# A nanobody against a CBS domain-containing protein from Oscillospiraceae

Target sequence: MKVRDIMTNPAISVTGEDTVCEAARVMQAHNIGALPVVSEKNTVDGIVTDRDIVLRTVSRGKDACEMKVKDIMTTEVEKITPDTDIKDAVKRLGTDKIRRVPVIEKNELVGMLSIGDIATQSGFNAEIAEAICEISK

Starting nanobody: QVQLQESGGGLVQAGGSLRLSCAASGTSISGYRMGWYRQAPGKERELVAGISLHGLADYADSVKSRFTISRDNAKNTVYLQMNSLKPEDTAVYYCAARDLGIPEYSYWGQGTQVTVSS

A model of the two together, with the target as the first chain:
């Protein structure tokens, strides 16, 4: 089973020119805590999380509707490919301590993979438990 | 399904001004990020200006300080005020709307021609 078989597509994403409050609305509407940040050519420039918003805007008393995603995003982004085997992808989520990862093909965002996407599949319970343990510590 | 219709294009002398309007129907624009694009003959379509849900604007470098984008959610309309027009601003101008969370603009107007004579 490959990442392409279970990944979320199209990926929900934002651009660097979107405001932080627009990103927060996307997170709320889709019940997700991390968004890939893409260029006009659909390349991944970064990732923004609900934690980034709390720590880089709200905690500093800044107006999220006047700030751009590119001003707070993380630019060093872990990525996988659609051809990655699911067991390898789960292991990587654990080692990288992340719950969601952008799926990239030919430098373009093609989807998102989450532990939740994998958890709806049978046959990966041991791998998921191991990954959650790694993420938690 | 938001439907967009541009108006206000035409022929204008260099240094002149035009105001483009984009009337939306079918749904409210209040939940959409809006933008103006342009396409000159033989060139790729390019973003001219974008505007957030709350009115924060962004501009291409080539039009910064000369163009102003605004939105009036009560009238379901987006505007592009174009001042100090140059012959290189000649293009078909398109209004566009984008759902948040989807990077591709999904809704486009028919376009309105702007021609700037020297």
């Amino acid at each position: 089973m490959k990442v392409r078989d279970i990944m979320t597509n199209p990926a929900i994403s934002v651009t660097g020119e979107d405001t932080v409050c627009e990103a927060a609305r996307v997170m709320q509407a889709h019940n997700i805590g991390a968004l890939p940040v893409v260029s006009e050519k659909n390349t991944v420039d970064g990732i923004v999380t609900d934690r980034d918003i709390v720590l880089r805007t709200v905690s500093r008393g800044k107006d999220a509707c006047e700030m751009k995603v590119k001003d707070i995003m993380t630019t060093e982004v872990e990525k996988i490919t659609p051809d990655t085997d699911i067991k390898d992808a789960v292991k990587r989520l654990g080692t990288d301590k992340i719950r969601r990862v952008p799926v990239i093909e030919k430098n373009e965002l093609v989807g998102m993979l989450s532990i939740g996407d994998i958890a709806t599949q049978s046959g990966f319970n041991a791998e998921i438990a191991e990954a959650i343990c790694e993420i938690s510590k | 399904q938001v439907q967009l219709q541009e108006s206000g294009g035409g022929l204008v002398q260099a240094g002149g001004s035009l105001r483009l309007s984009c009337a939306a129907s079918g749904t409210s624009i209040s939940g959409y990020r809006m933008g103006w694009y342009r396409q000159a003959p033989g060139k790729e379509r390019e973003l001219v200006a974008g505007i957030s849900l709350h009115g924060l604007a962004d501009y291409a470098d080539s039009v910064k300080s000369r163009f102003t984008i605004s939105r009036d959610n009560a009238k379901n309309t987006v505007y592009l005020q174009m001042n100090s027009l140059k012959p290189e601003d000649t293009a078909v101008y398109y209004c566009a709307a984008r759902d948040l969370g989807i990077p591709e603009y999904s809704y486009w107007g028919q376009g309105t021609q702007v021609t700037v004579s020297s």

Every structure and outcome here was computed, not measured. Numbering is sequential along each chain, not an antibody scheme.

The site combined an acidic stretch of the target (E17, D18, E22), helical R25 and C65, and a patch around S13 and V38. Nanobody R33 in CDR1 formed salt bridges to target D18 and E22, while CDR2 and CDR3 met the surrounding surface. Each step was compared with the best design so far, and swaps carried forward only where stated.

## Step 1: R98F/L100F

R98F/L100F was expected to reduce affinity sharply. In CDR3, R98 had formed a salt bridge with target D18, and L100 had rested against target E22 and R25. The variant had no reliable pose, perhaps through lost charge pairing, added bulk or both.

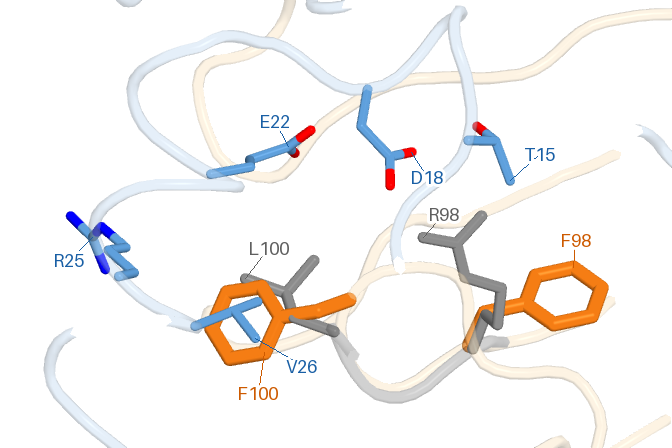
R98F/L100F laid onto the earlier pose near D18, E22 and R25, with old side chains gray, new ones orange and target residues blue. Throughout, dashed lines are the polar contacts of just the one model drawn; only those that persist from model to model count as bonds in the text.

## Step 2: Y32L/L53I

Y32L/L53I was expected to enhance affinity and was carried forward. Position 32 in CDR1 made no stable contact either way. In CDR2, I53 kept leucine's backbone hydrogen bond to target E22 and its packing against E22 and R25. Nanobody P103 gained contact with target V14 and T15, suggesting a subtle repositioning that neither swap could claim alone.

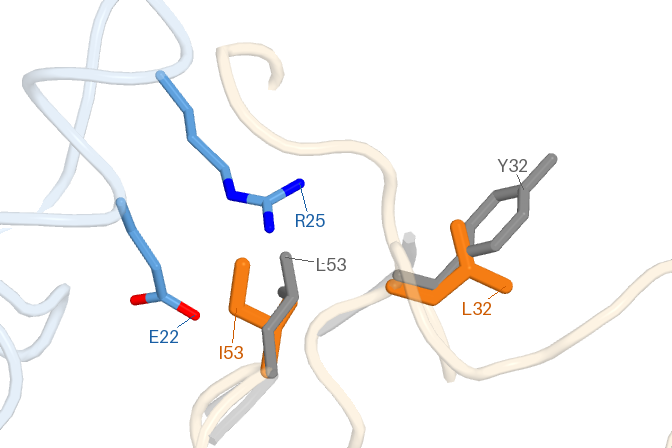
Y32L/L53I with target E22 and R25.

## Step 3: I53L/H54Y

I53L/H54Y was expected to reduce affinity. Position 53 kept its contacts. Y54 retained histidine's packing against target C21 and C65, reached E22 and hydrogen-bonded to R25. These added contacts did not explain the decline, which may have come from restoring leucine.

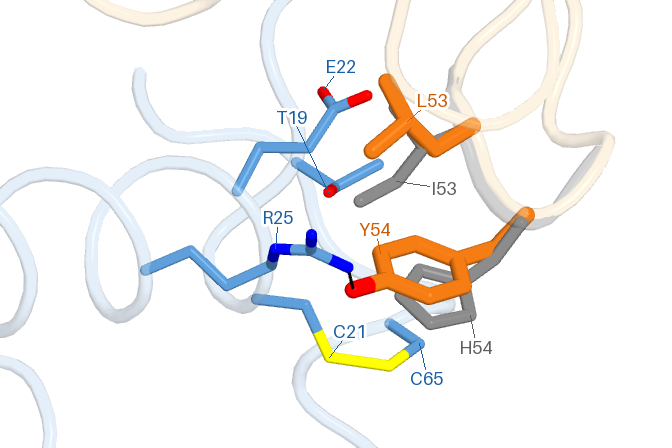
I53L/H54Y beside target C21, E22, R25 and C65.

## Step 4: S52L/D58Y

A steep drop in affinity was expected from S52L/D58Y. In CDR2, S52 had grazed target T19 and E22, and D58 had lain against the like-charged target E17. The two larger side chains may have crowded the interface, but no dependable pose emerged.

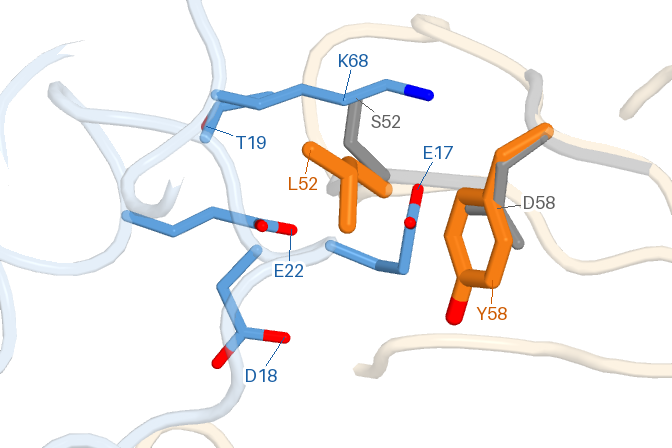
S52L/D58Y laid onto the earlier pose near target E17, T19 and E22.

## Step 5: H54N/D58L

With H54N/D58L, expected affinity fell. N54 touched target C65 but no longer C21, while L58 packed against target E17 without a charge. Nanobody R33 also lost packing with target D18, and L56 with target K68. These losses plausibly outweighed any relief from repulsion.

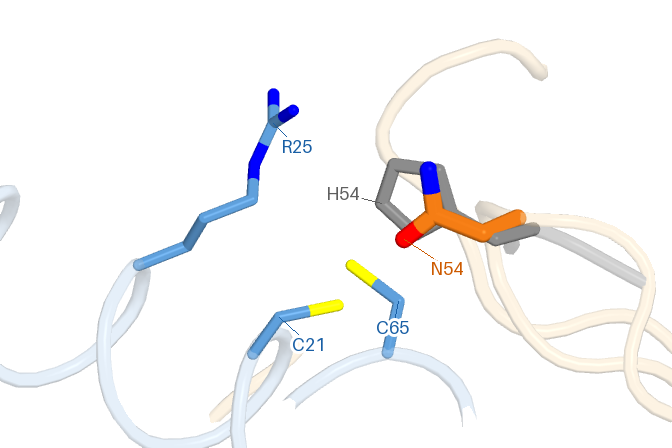
H54N near target C21, R25 and C65.

## Step 6: S52T

S52T alone was expected to reduce affinity greatly. Threonine pressed against target E22, which serine had only brushed. Meanwhile nanobody R33 lost packing with target D18, and L56 with target T19 and E66. One extra methyl group apparently unsettled its neighbours.

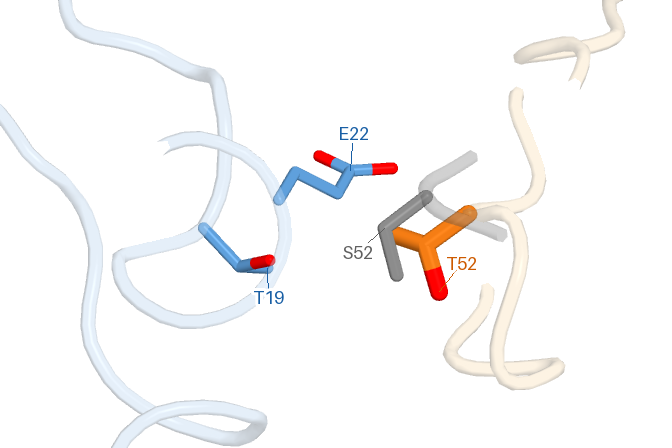
S52T beside target T19 and E22.

## Step 7: I53M/G101S

I53M/G101S was expected to weaken binding severely. I53 had packed against target E22 and R25, and G101 in CDR3 had shared a backbone hydrogen bond with target S13. Methionine is longer and more flexible, and serine restricts the backbone more than glycine. Either might explain why the pose became uncertain.

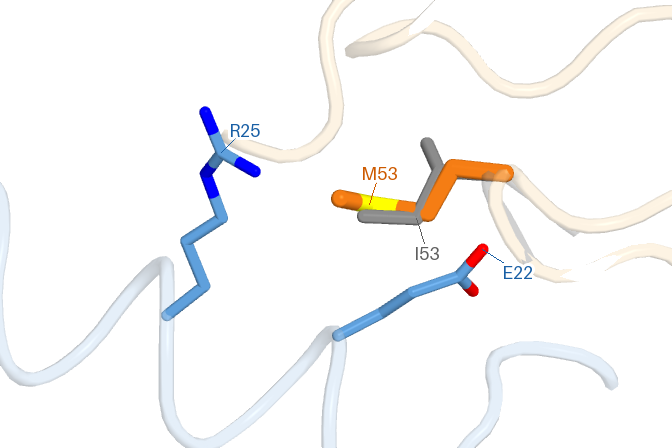
I53M with target E22 and R25.

## Step 8: G101I/P103F

Expected affinity dropped far with G101I/P103F. Besides the G101 backbone bond, this segment had supplied P103's packing against target S13, V14, T15 and V38. No trustworthy pose remained, possibly because glycine and proline had shaped a closely fitting turn.

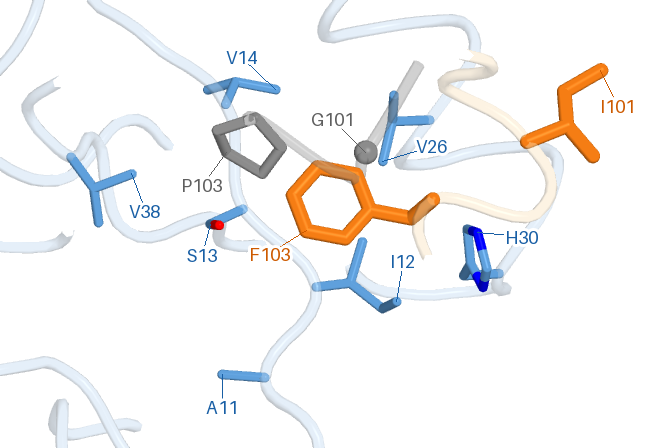
G101I/P103F laid onto the earlier pose near target S13, V14 and V38.

## Step 9: R98N/G101A

R98N/G101A was expected to reduce affinity heavily. Short, neutral asparagine could not reproduce the salt bridge to target D18, and alanine added a methyl group beside the bond to target S13. The binding position was unresolved, and either swap could have been responsible.

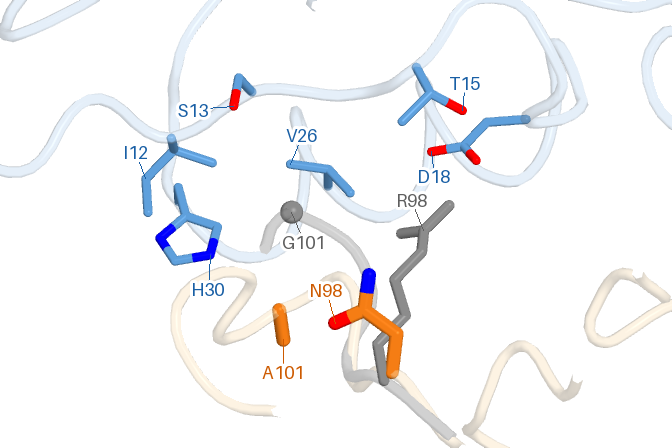
R98N/G101A laid onto the earlier pose near target S13 and D18.

## Step 10: D58N/I102Y

D58N/I102Y was expected to enhance affinity and joined the best design so far. N58 still packed against target E17, with aspartate's shape but without its repelling charge. In CDR3, Y102 lay against target I12, whereas isoleucine had only skimmed S13. Both charge relief and new nonpolar contact may have helped.

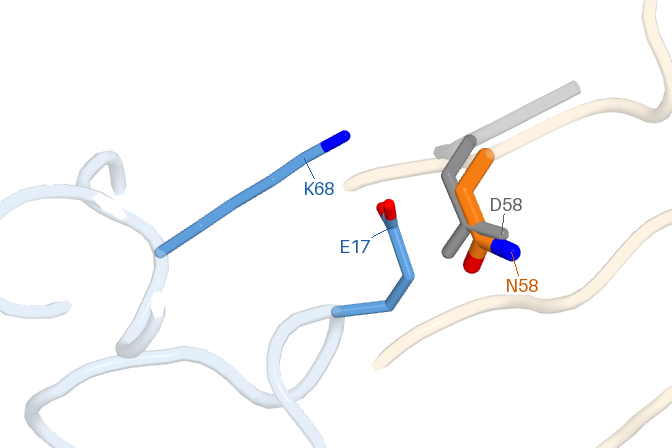
D58N near target E17 and K68.

## Step 11: A57Y/L100N

A large loss of affinity was expected for A57Y/L100N. A57 in CDR2 had scarcely reached target K68, while L100 had covered target E22 and R25. Polar asparagine probably suited their hydrocarbon stems less well, though tyrosine's bulk could also have mattered. No reliable pose was found.

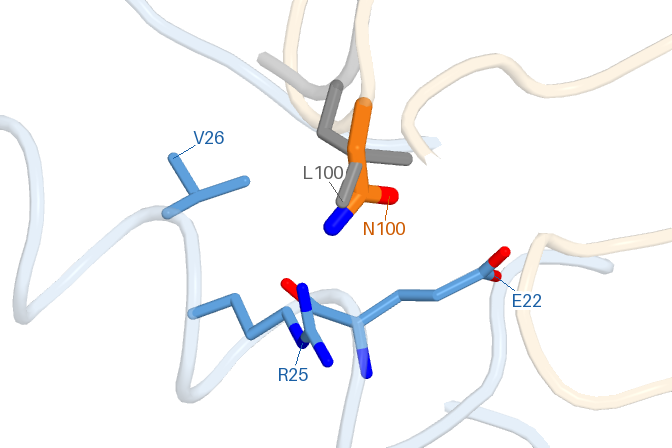
L100N laid onto the earlier pose near target E22, R25 and V26.

## Step 12: R98N/L100W

R98N/L100W was expected to reduce affinity drastically. It removed the charge facing target D18 and put a large ring where leucine had fitted against target E22 and R25. As in step 1, the pose was uncertain and the two effects inseparable.

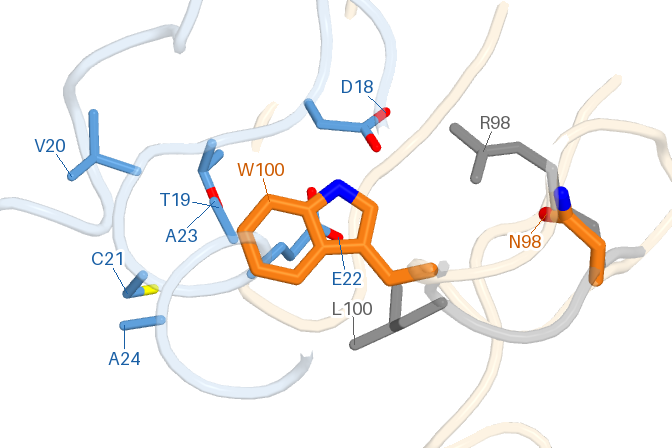
R98N/L100W laid onto the earlier pose near target D18 and E22.

## Step 13: S52M/Y102I

S52M/Y102I left expected affinity far lower, with no convincing pose. It enlarged the serine beside target T19 and E22 and removed the ring on target I12. Earlier designs had docked with I102, so crowding at position 52 seemed the likelier main cause.

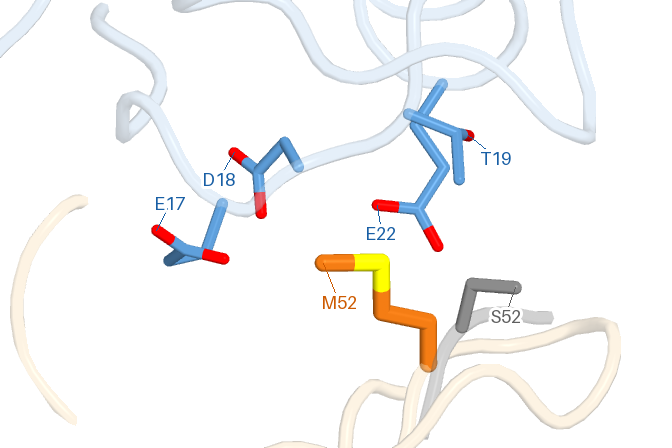
S52M near target D18, T19 and E22.

## Step 14: E104R

E104R was expected to enhance affinity and was kept. Neither residue at this CDR3 position touched the target steadily, so contacts offered no explanation. A more positive loop may have suited the acidic site at a distance.

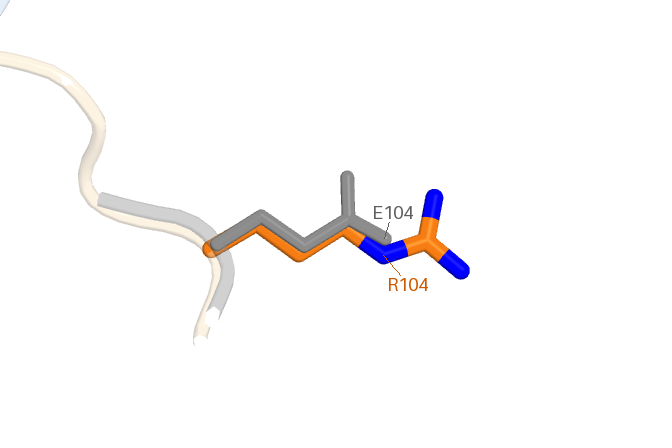
E104R, with no target residue close enough to be drawn.

## Step 15: Y102V

On its own, Y102V was expected to reduce affinity. Valine gave up the packing against target I12 and merely grazed S13, much like the original isoleucine. This suggested that tyrosine's reach was useful.

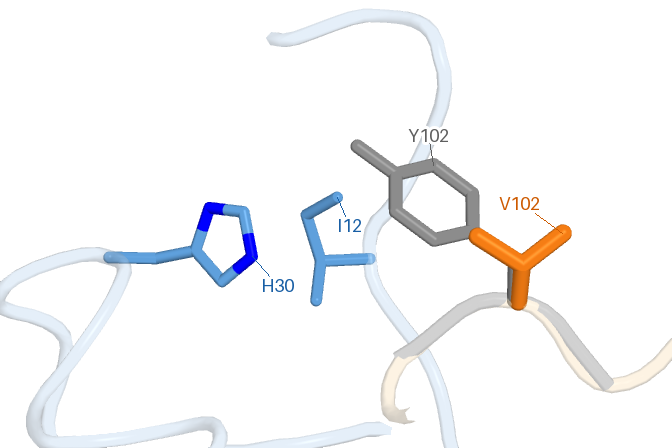
Y102V near target I12 and H30.

## The best design and what the target favors

The overall best carried Y32L/L53I/D58N/I102Y/E104R. It had a confidently modelled interface and was expected to enhance affinity greatly over the start.

Final nanobody: QVQLQESGGGLVQAGGSLRLSCAASGTSISGLRMGWYRQAPGKERELVAGISIHGLANYADSVKSRFTISRDNAKNTVYLQMNSLKPEDTAVYYCAARDLGYPRYSYWGQGTQVTVSS

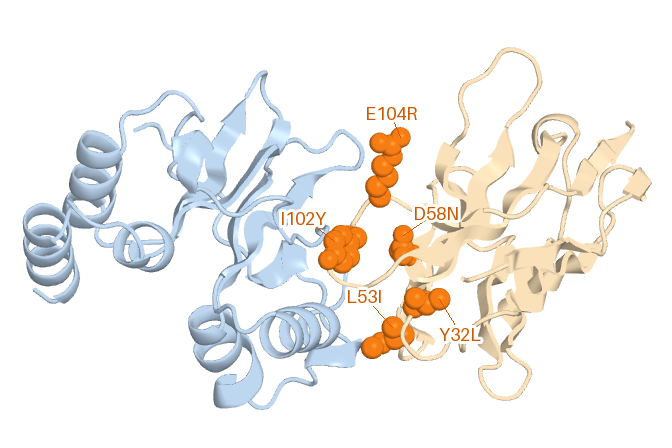
The final complex, with the target pale blue, the nanobody pale orange and side chains differing from the start as orange spheres.

The predictions favored positive charge facing the target's acidic stretch: nanobody R33, never varied, paired with target D18 and E22, and R98 with D18. Neutral N58 suited target E17, and arginine beat glutamate at nanobody position 104.

Medium aliphatic side chains, I53 and L100, covered target E22 and R25. Nanobody H54 met target C21 and C65, and L56 met T19, E66 and K68. In CDR3, G101 bonded to the backbone of target S13, Y102 reached I12, and P103 covered S13 to T15 and V38.

The predictions argued most directly against enlarging nanobody S52 or shortening Y102. Every variant replacing R98, L100, G101 or P103 also fared far worse, although those swaps always came in pairs, leaving each residue's importance an inference.